# Refining a Minibinder Against NusG, One Change at a Time

The target is the transcription termination/antitermination protein NusG, from Eubacteriales.

Target sequence: METDMKWYAIFVETGQEEKLKQLIDTLYPDDNIKILIPKRRLIERRQGKKHEVIKILFPGYVLIQTVMAVSMYYRLSRLPMVYSILKDECEPVPIRDEEMAVILSLTSEGDTIGFSEVYREGDRIVVINGPLKGLEGIIEKFDARKNRIKVCIQFLGREKRIDLGAHLVDKCRP

Starting binder, the first reference: QSESERFEQEIADLFDIYLEKLDNTTDVEELEDEMDEIIAEMEKLAEKEEDKEEAEKILEKYKKLAKSALKMQKVKLARQ

Predicted starting complex, target first:
């Protein structure tokens, strides 16, 4: 019976996330490894002009889905940009299913989390469209002027407060 | 390339063979025998090296890795 594949976090040198992906794809193409480097699309203002940028959601981390055999753990751990793989005393520890479910929902249309369309209803922020639809419970605040919505998500057992992109829209707009 | 880099690559190649055997072995006593065998092969390679201090450092590194890998496989088998 085939062992279930699980998600693991690989801690890498910041800036080497895509290079690790390329290396794994080159070295282990037949090992049924799925790689996710979650990213977020944001708006930044420079000299009064808006610019779209893409930033890594969890800098220094690459997420992989695989059957983590002992050989695979050591092969990955020896790659030059890899600092560690989350592990207890005895074996690699998968990312918790509830944490991973939020990440996968946010990245359901691709590894880059796009803008959500929101409106204010009293003190609440309501998501009409976009990756935060159905995830309103993780929203902490929305800054319409900066097109930024701050969310609180759990990653590796810790709270992470992260800005995602959002646009203020009218509730009745077609 | 340095002689110690060549030597370490040879040791790493042996370690990879050991890891593949570990993945395919479910008998705990056989796992320990496999570790002892690969360590003995690594020691034979180390005896040929001129820089004995560097060879010993590399050898000790891989002995620790082999023991850690054995422990990890034993835990996986016990939890199945």

Every structure and every binding outcome below is computed by a model, not measured at the bench.

## Helix 3 beside Val70 and Tyr74

The first mutant carries A69L + Q73V, both on the binder's helix 3. In the reference, Ala69 packs against target Tyr74 and hydrogen-bonds to it through its backbone, while Gln73 lies against target Val70.

Evaluated together, the two changes give a binder predicted to bind about as strongly as the reference, which stays as it was. Leu69 now reaches target Val70, Tyr73 and Tyr74, and Val73 keeps its contact with Val70. The modelled pose shifts, however, and binder Asp16 loses its salt bridge with target Arg78. Added apolar packing may be offsetting lost polar contacts.

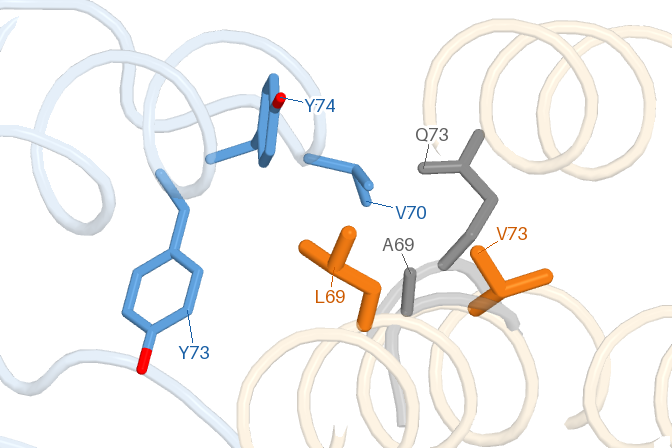
A69L + Q73V on the binder, old side chains in gray and new ones in orange, beside target Val70, Tyr73 and Tyr74 in blue. In every panel, a dashed line is a polar contact in that particular model; the text follows the consensus of the predictions, so the two can differ.

## Position 75, near Cys90 and Glu91

Further along helix 3, binder Val75 packs on target Cys90. The next mutant is V75W, which puts a large aromatic ring there.

Binding of the target after V75W is predicted to remain comparable, so the reference does not change. Trp75 touches Cys90 and also target Glu91. The extra contact brings no predicted gain, perhaps because an aromatic surface has little to offer a charged neighbor.

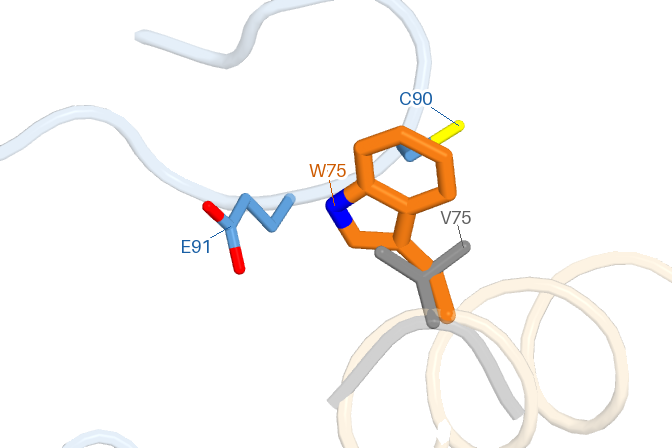
V75W on the binder, beside target Cys90 and Glu91.

V75S tries the opposite at the same position: a small, polar side chain in place of Val75, which touches only Cys90.

Should V75S be adopted, the target is expected to be held more tightly, and the mutant becomes the new reference. Ser75 packs on both Cys90 and Glu91 and hydrogen-bonds to Glu91. That bond is a likely reason for the gain, since neither valine nor tryptophan makes it here.

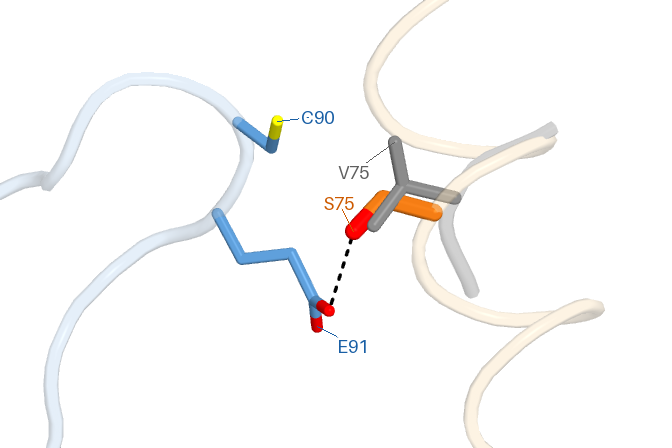
V75S on the binder, beside target Cys90 and Glu91.

S75I starts from this new reference and replaces Ser75, with its packing on Cys90 and Glu91 and its hydrogen bond to Glu91, by a branched apolar side chain.

This binder is predicted to bind more weakly than the reference, so Ser75 stays. Ile75 still packs on Cys90 but loses Glu91, and binder Met72 and Lys76 lose their packing on Glu91 too. An apolar side chain cannot replace serine's hydrogen bond, which probably accounts for part of the drop.

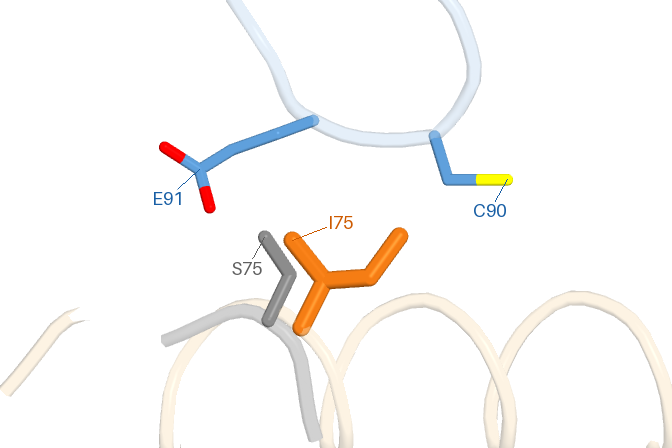
S75I on the binder, beside target Cys90 and Glu91.

## From Ser71 to Glu91, across both helices

The next mutant combines three changes, L19A + L70A + R79K. On helix 1, binder Leu19 packs on target Ser71 and Tyr74. On helix 3, Leu70 has no steady contact with the target, and Arg79 forms a salt bridge with target Glu91.

Binding of the target after these changes is predicted to improve, and all three are carried forward. Ala19 keeps only Ser71, Ala70 still touches nothing steadily, and Lys79 retains the salt bridge while also packing on Glu91. Binder Lys76 gains a salt bridge with Glu91 as well. More positive charge paired with Glu91 may help, but the changes came together, so none can claim the credit.

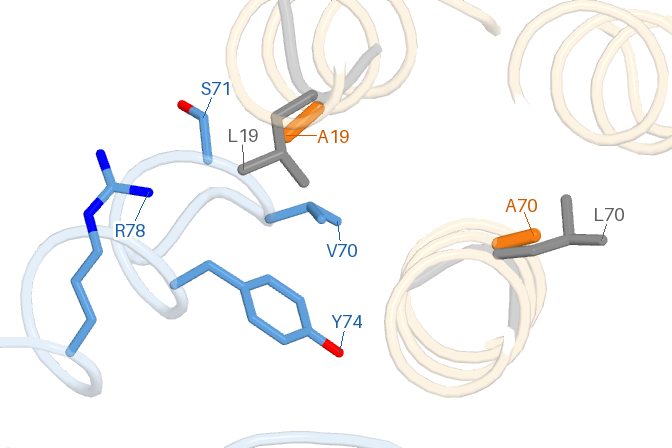
L19A + L70A on the binder, beside target Val70, Ser71, Tyr74 and Arg78.

D23Q returns to helix 1. Binder Asp23 packs on target Ser71, and its side chain hydrogen-bonds to Ser71 and to the backbone of Val70 and Ser71. Glutamine is longer and carries no charge.

Should D23Q be adopted, the target is expected to be held much more weakly, and the reference stands. The model gives no trustworthy placement for Gln23, so its contacts cannot be read. Glutamine can still form hydrogen bonds, which suggests that aspartate's charge or shorter length matters here.

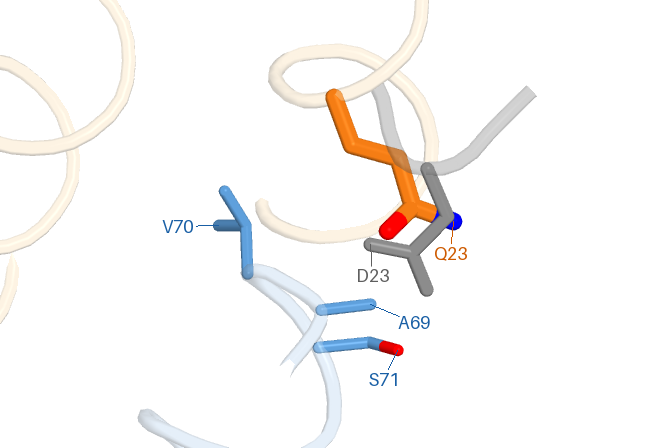
D23Q on the binder, beside target Ala69, Val70 and Ser71.

A19M swaps the small binder Ala19, which packs on target Ser71, for a long, flexible, apolar side chain.

This binder is predicted to bind far more weakly than the reference, and Ala19 is kept. Yet Met19 touches more of the target: Val70, Ser71 and Tyr74. Elsewhere, binder Lys71 loses Cys90 and Lys76 loses its salt bridge with Glu91. That lost charge pairing may contribute, though the contacts do not fully explain so large a drop.

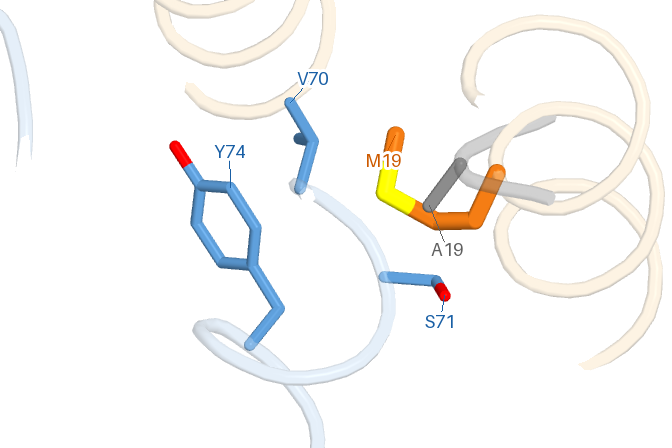
A19M on the binder, beside target Val70, Ser71 and Tyr74.

## Phe15, Met72 and their neighbors

F15A + M72L + Q73L alters both helices. Binder Phe15 packs on target Tyr74. Met72 spans target Val70, Tyr73, Tyr74, Lys87, Glu91 and Pro92, and Gln73 only grazes Val70.

Binding of the target after this trio is predicted to deteriorate sharply, and the reference is unchanged. None of the three new side chains has a reliable modelled position. Losing the aromatic ring at position 15 may be part of the problem, but the trio cannot be untangled.

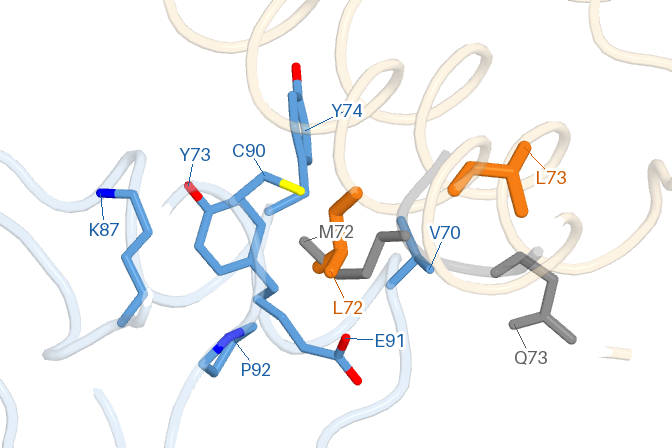
M72L + Q73L on the binder, beside target Val70, Tyr73, Tyr74, Lys87, Cys90, Glu91 and Pro92.

F15W + A69K + M72A works the same area. This time position 15 keeps an aromatic ring, while Ala69, with its packing and backbone hydrogen bond to Tyr74, becomes a long, charged lysine. Met72, with its broad set of contacts, is cut back to alanine.

Should these changes be adopted, the target is expected to be held much more weakly, so they are dropped. Again no dependable pose emerges. The shortened side chain at 72 gives up apolar surface and may contribute, but the individual effects remain unknown.

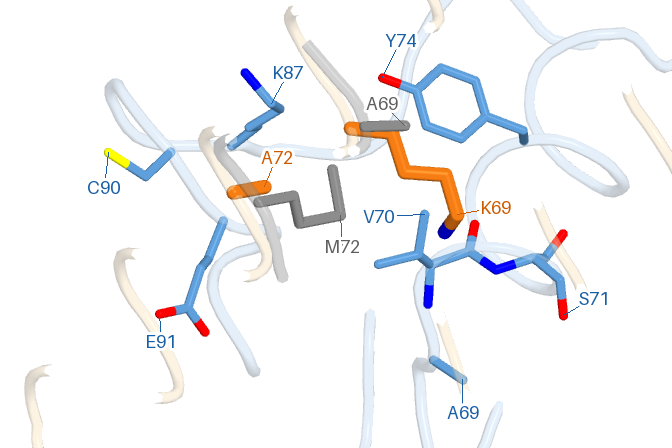
M72A + A69K on the binder, laid onto the reference's pose, beside target Ala69, Val70, Ser71, Tyr74, Lys87, Cys90 and Glu91.

A19E places a longer, negatively charged side chain where binder Ala19 packs on target Ser71.

This binder is predicted to bind far more weakly than the reference, and Ala19 stays. The model does not settle on a position for Glu19. Like methionine, glutamate is much larger than alanine, so size may be a shared difficulty.

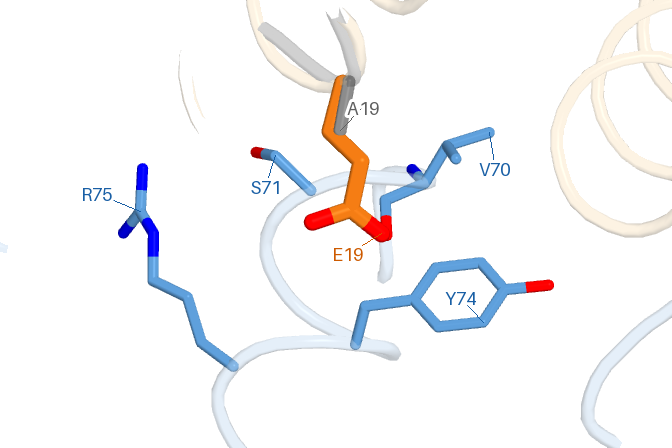
A19E on the binder, laid onto the reference's pose, beside target Val70, Ser71, Tyr74 and Arg75.

## Around Tyr74 and Arg78

A12I + L65Y adds bulk on each helix. Binder Ala12 has no steady contact with the target, and Leu65 makes only a marginal one with target Tyr74.

Binding of the target after this pair is predicted to improve, and both changes enter the reference. Ile12 now packs on target Arg78, and Tyr65 packs on Tyr74. Larger side chains filling thinly used positions is a plausible reason, though the pair leaves their shares unresolved.

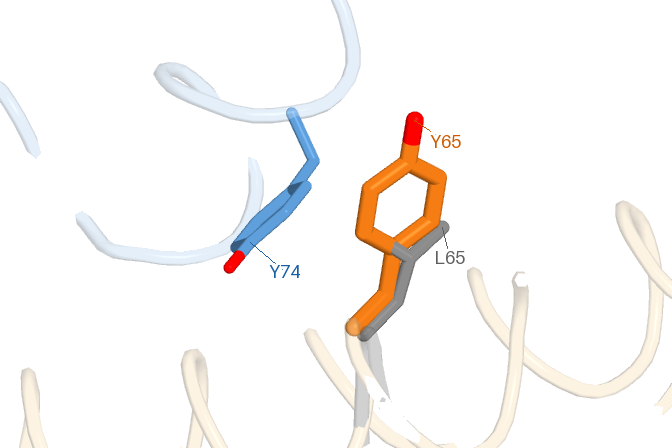
L65Y on the binder, beside target Tyr74.

D23I revisits binder Asp23, whose side chain hydrogen-bonds to target Ser71 and to the backbone of Val70 and Ser71. Isoleucine is apolar.

Should D23I be adopted, the target is expected to be held much more weakly, so Asp23 remains. No reliable pose is available for Ile23. Its side chain cannot form the hydrogen bonds that aspartate makes, a likely part of the cost.

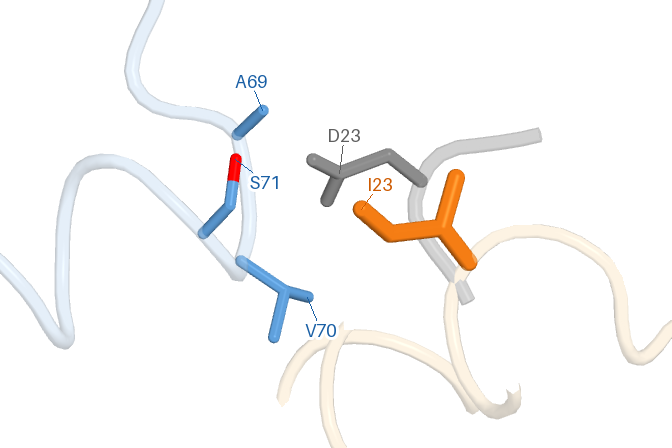
D23I on the binder, beside target Ala69, Val70 and Ser71.

F15M + Y62D replaces two aromatic side chains: binder Phe15, packed on target Tyr74, and Tyr62, which has only a fleeting contact with target Arg78.

This binder is predicted to bind more weakly than the reference, which is retained. Met15 still packs on Tyr74, and Asp62 hydrogen-bonds to it. But binder Ser68 loses its hydrogen bond to Tyr74, and Ala69 loses both its packing and its backbone hydrogen bond there. Those losses may outweigh the gains; the two changes are not separated.

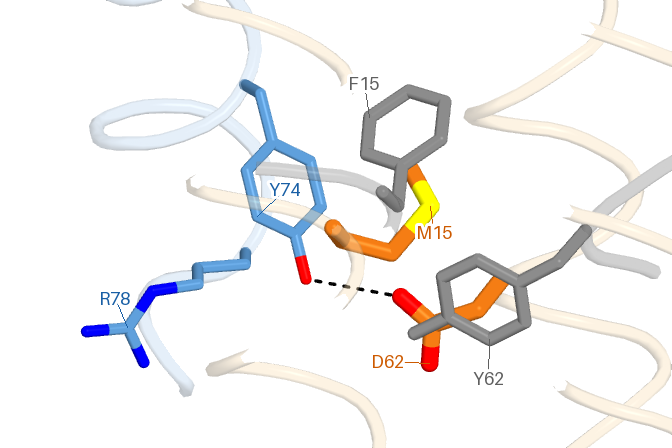
F15M + Y62D on the binder, beside target Tyr74 and Arg78.

## Helix 3 near Met1 and Glu91

K76Y exchanges a charged side chain for an aromatic one. Binder Lys76 hydrogen-bonds to the backbone of target Met68, and packs on and forms a salt bridge with Glu91.

Binding of the target after K76Y is predicted to improve, and the mutant becomes the reference. Tyr76 gives up the salt bridge but keeps the bond to the Met68 backbone, and packs on target Met1, Glu2, Val70 and Glu91. The broader packing probably compensates for the lost charge pairing.

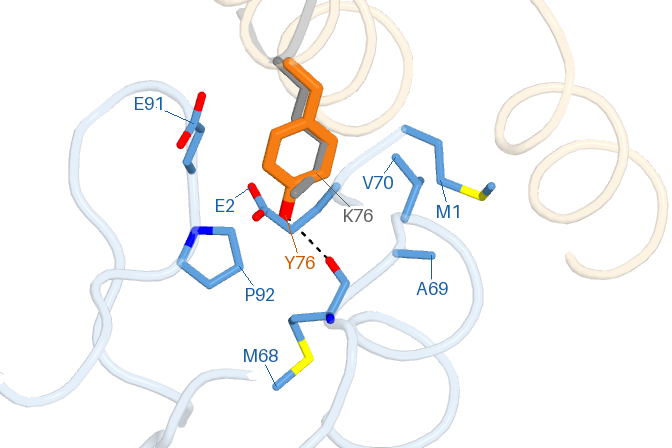
K76Y on the binder, beside target Met1, Glu2, Met68, Ala69, Val70, Glu91 and Pro92.

D23A trims binder Asp23, with its packing on Ser71 and hydrogen bonds to Ser71 and the Val70 and Ser71 backbone, down to a methyl group.

Should D23A be adopted, the target is expected to be held much more weakly, and the reference stands. Ala23 makes only faint contact with target Ala69, Val70 and Ser71. Binder Glu20 gains a hydrogen bond to Ser71, but Tyr76 loses Met1 and its bond to the Met68 backbone. Alanine's side chain cannot hydrogen-bond, which likely explains much of the drop.

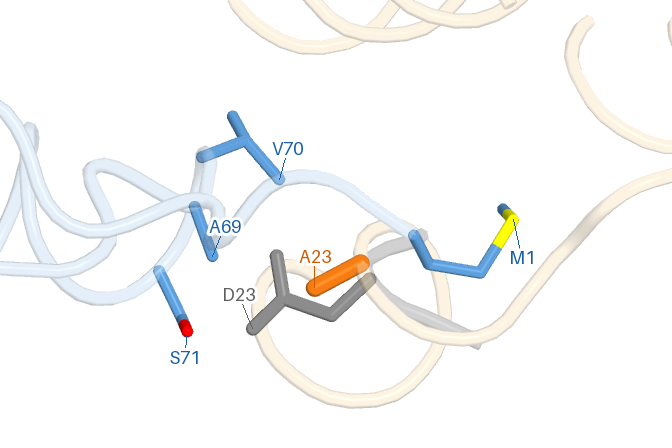
D23A on the binder, beside target Met1, Ala69, Val70 and Ser71.

## The finished interface

The best design is the reference set by K76Y. It also carries V75S, L19A, L70A, R79K, A12I and L65Y, and is predicted to bind far more strongly than the starting binder.

Final binder: QSESERFEQEIIDLFDIYAEKLDNTTDVEELEDEMDEIIAEMEKLAEKEEDKEEAEKILEKYKKYAKSAAKMQKSYLAKQ

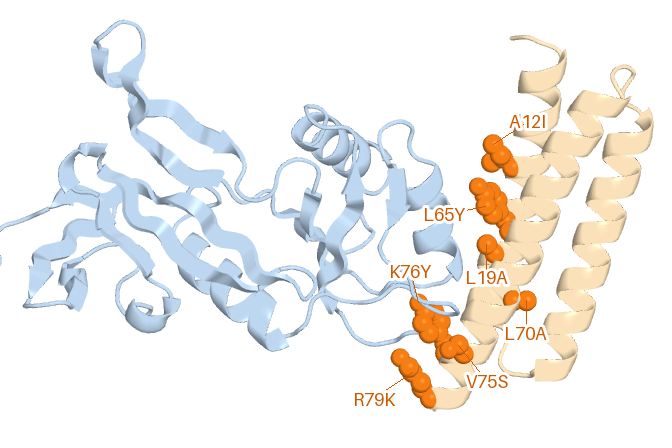
The whole final complex, target in pale blue and binder in pale orange, with the side chains that differ from the start as orange spheres.

## What this target wants from a binder

The predictions favor an aspartate at binder position 23, facing Ser71: glutamine, isoleucine and alanine all cost a great deal. Position 19 favors small alanine over methionine or glutamate, although the original leucine was replaced only alongside other changes.

Near Glu91, they favor a small hydrogen-bonding serine at 75, broad aromatic tyrosine at 76, and a basic residue at 79. Apolar isoleucine at 75 is best avoided, and tryptophan there adds nothing.

Around Tyr74, the final design keeps Phe15, Ala69 and Met72 and adds Tyr65. Caution is wise when altering the first three, but they were tested only in combinations, so their separate worth is uncertain. Asp16 and Glu20 pair with Arg78 and Arg75; neither was varied, so keeping these acids rests on charge matching alone.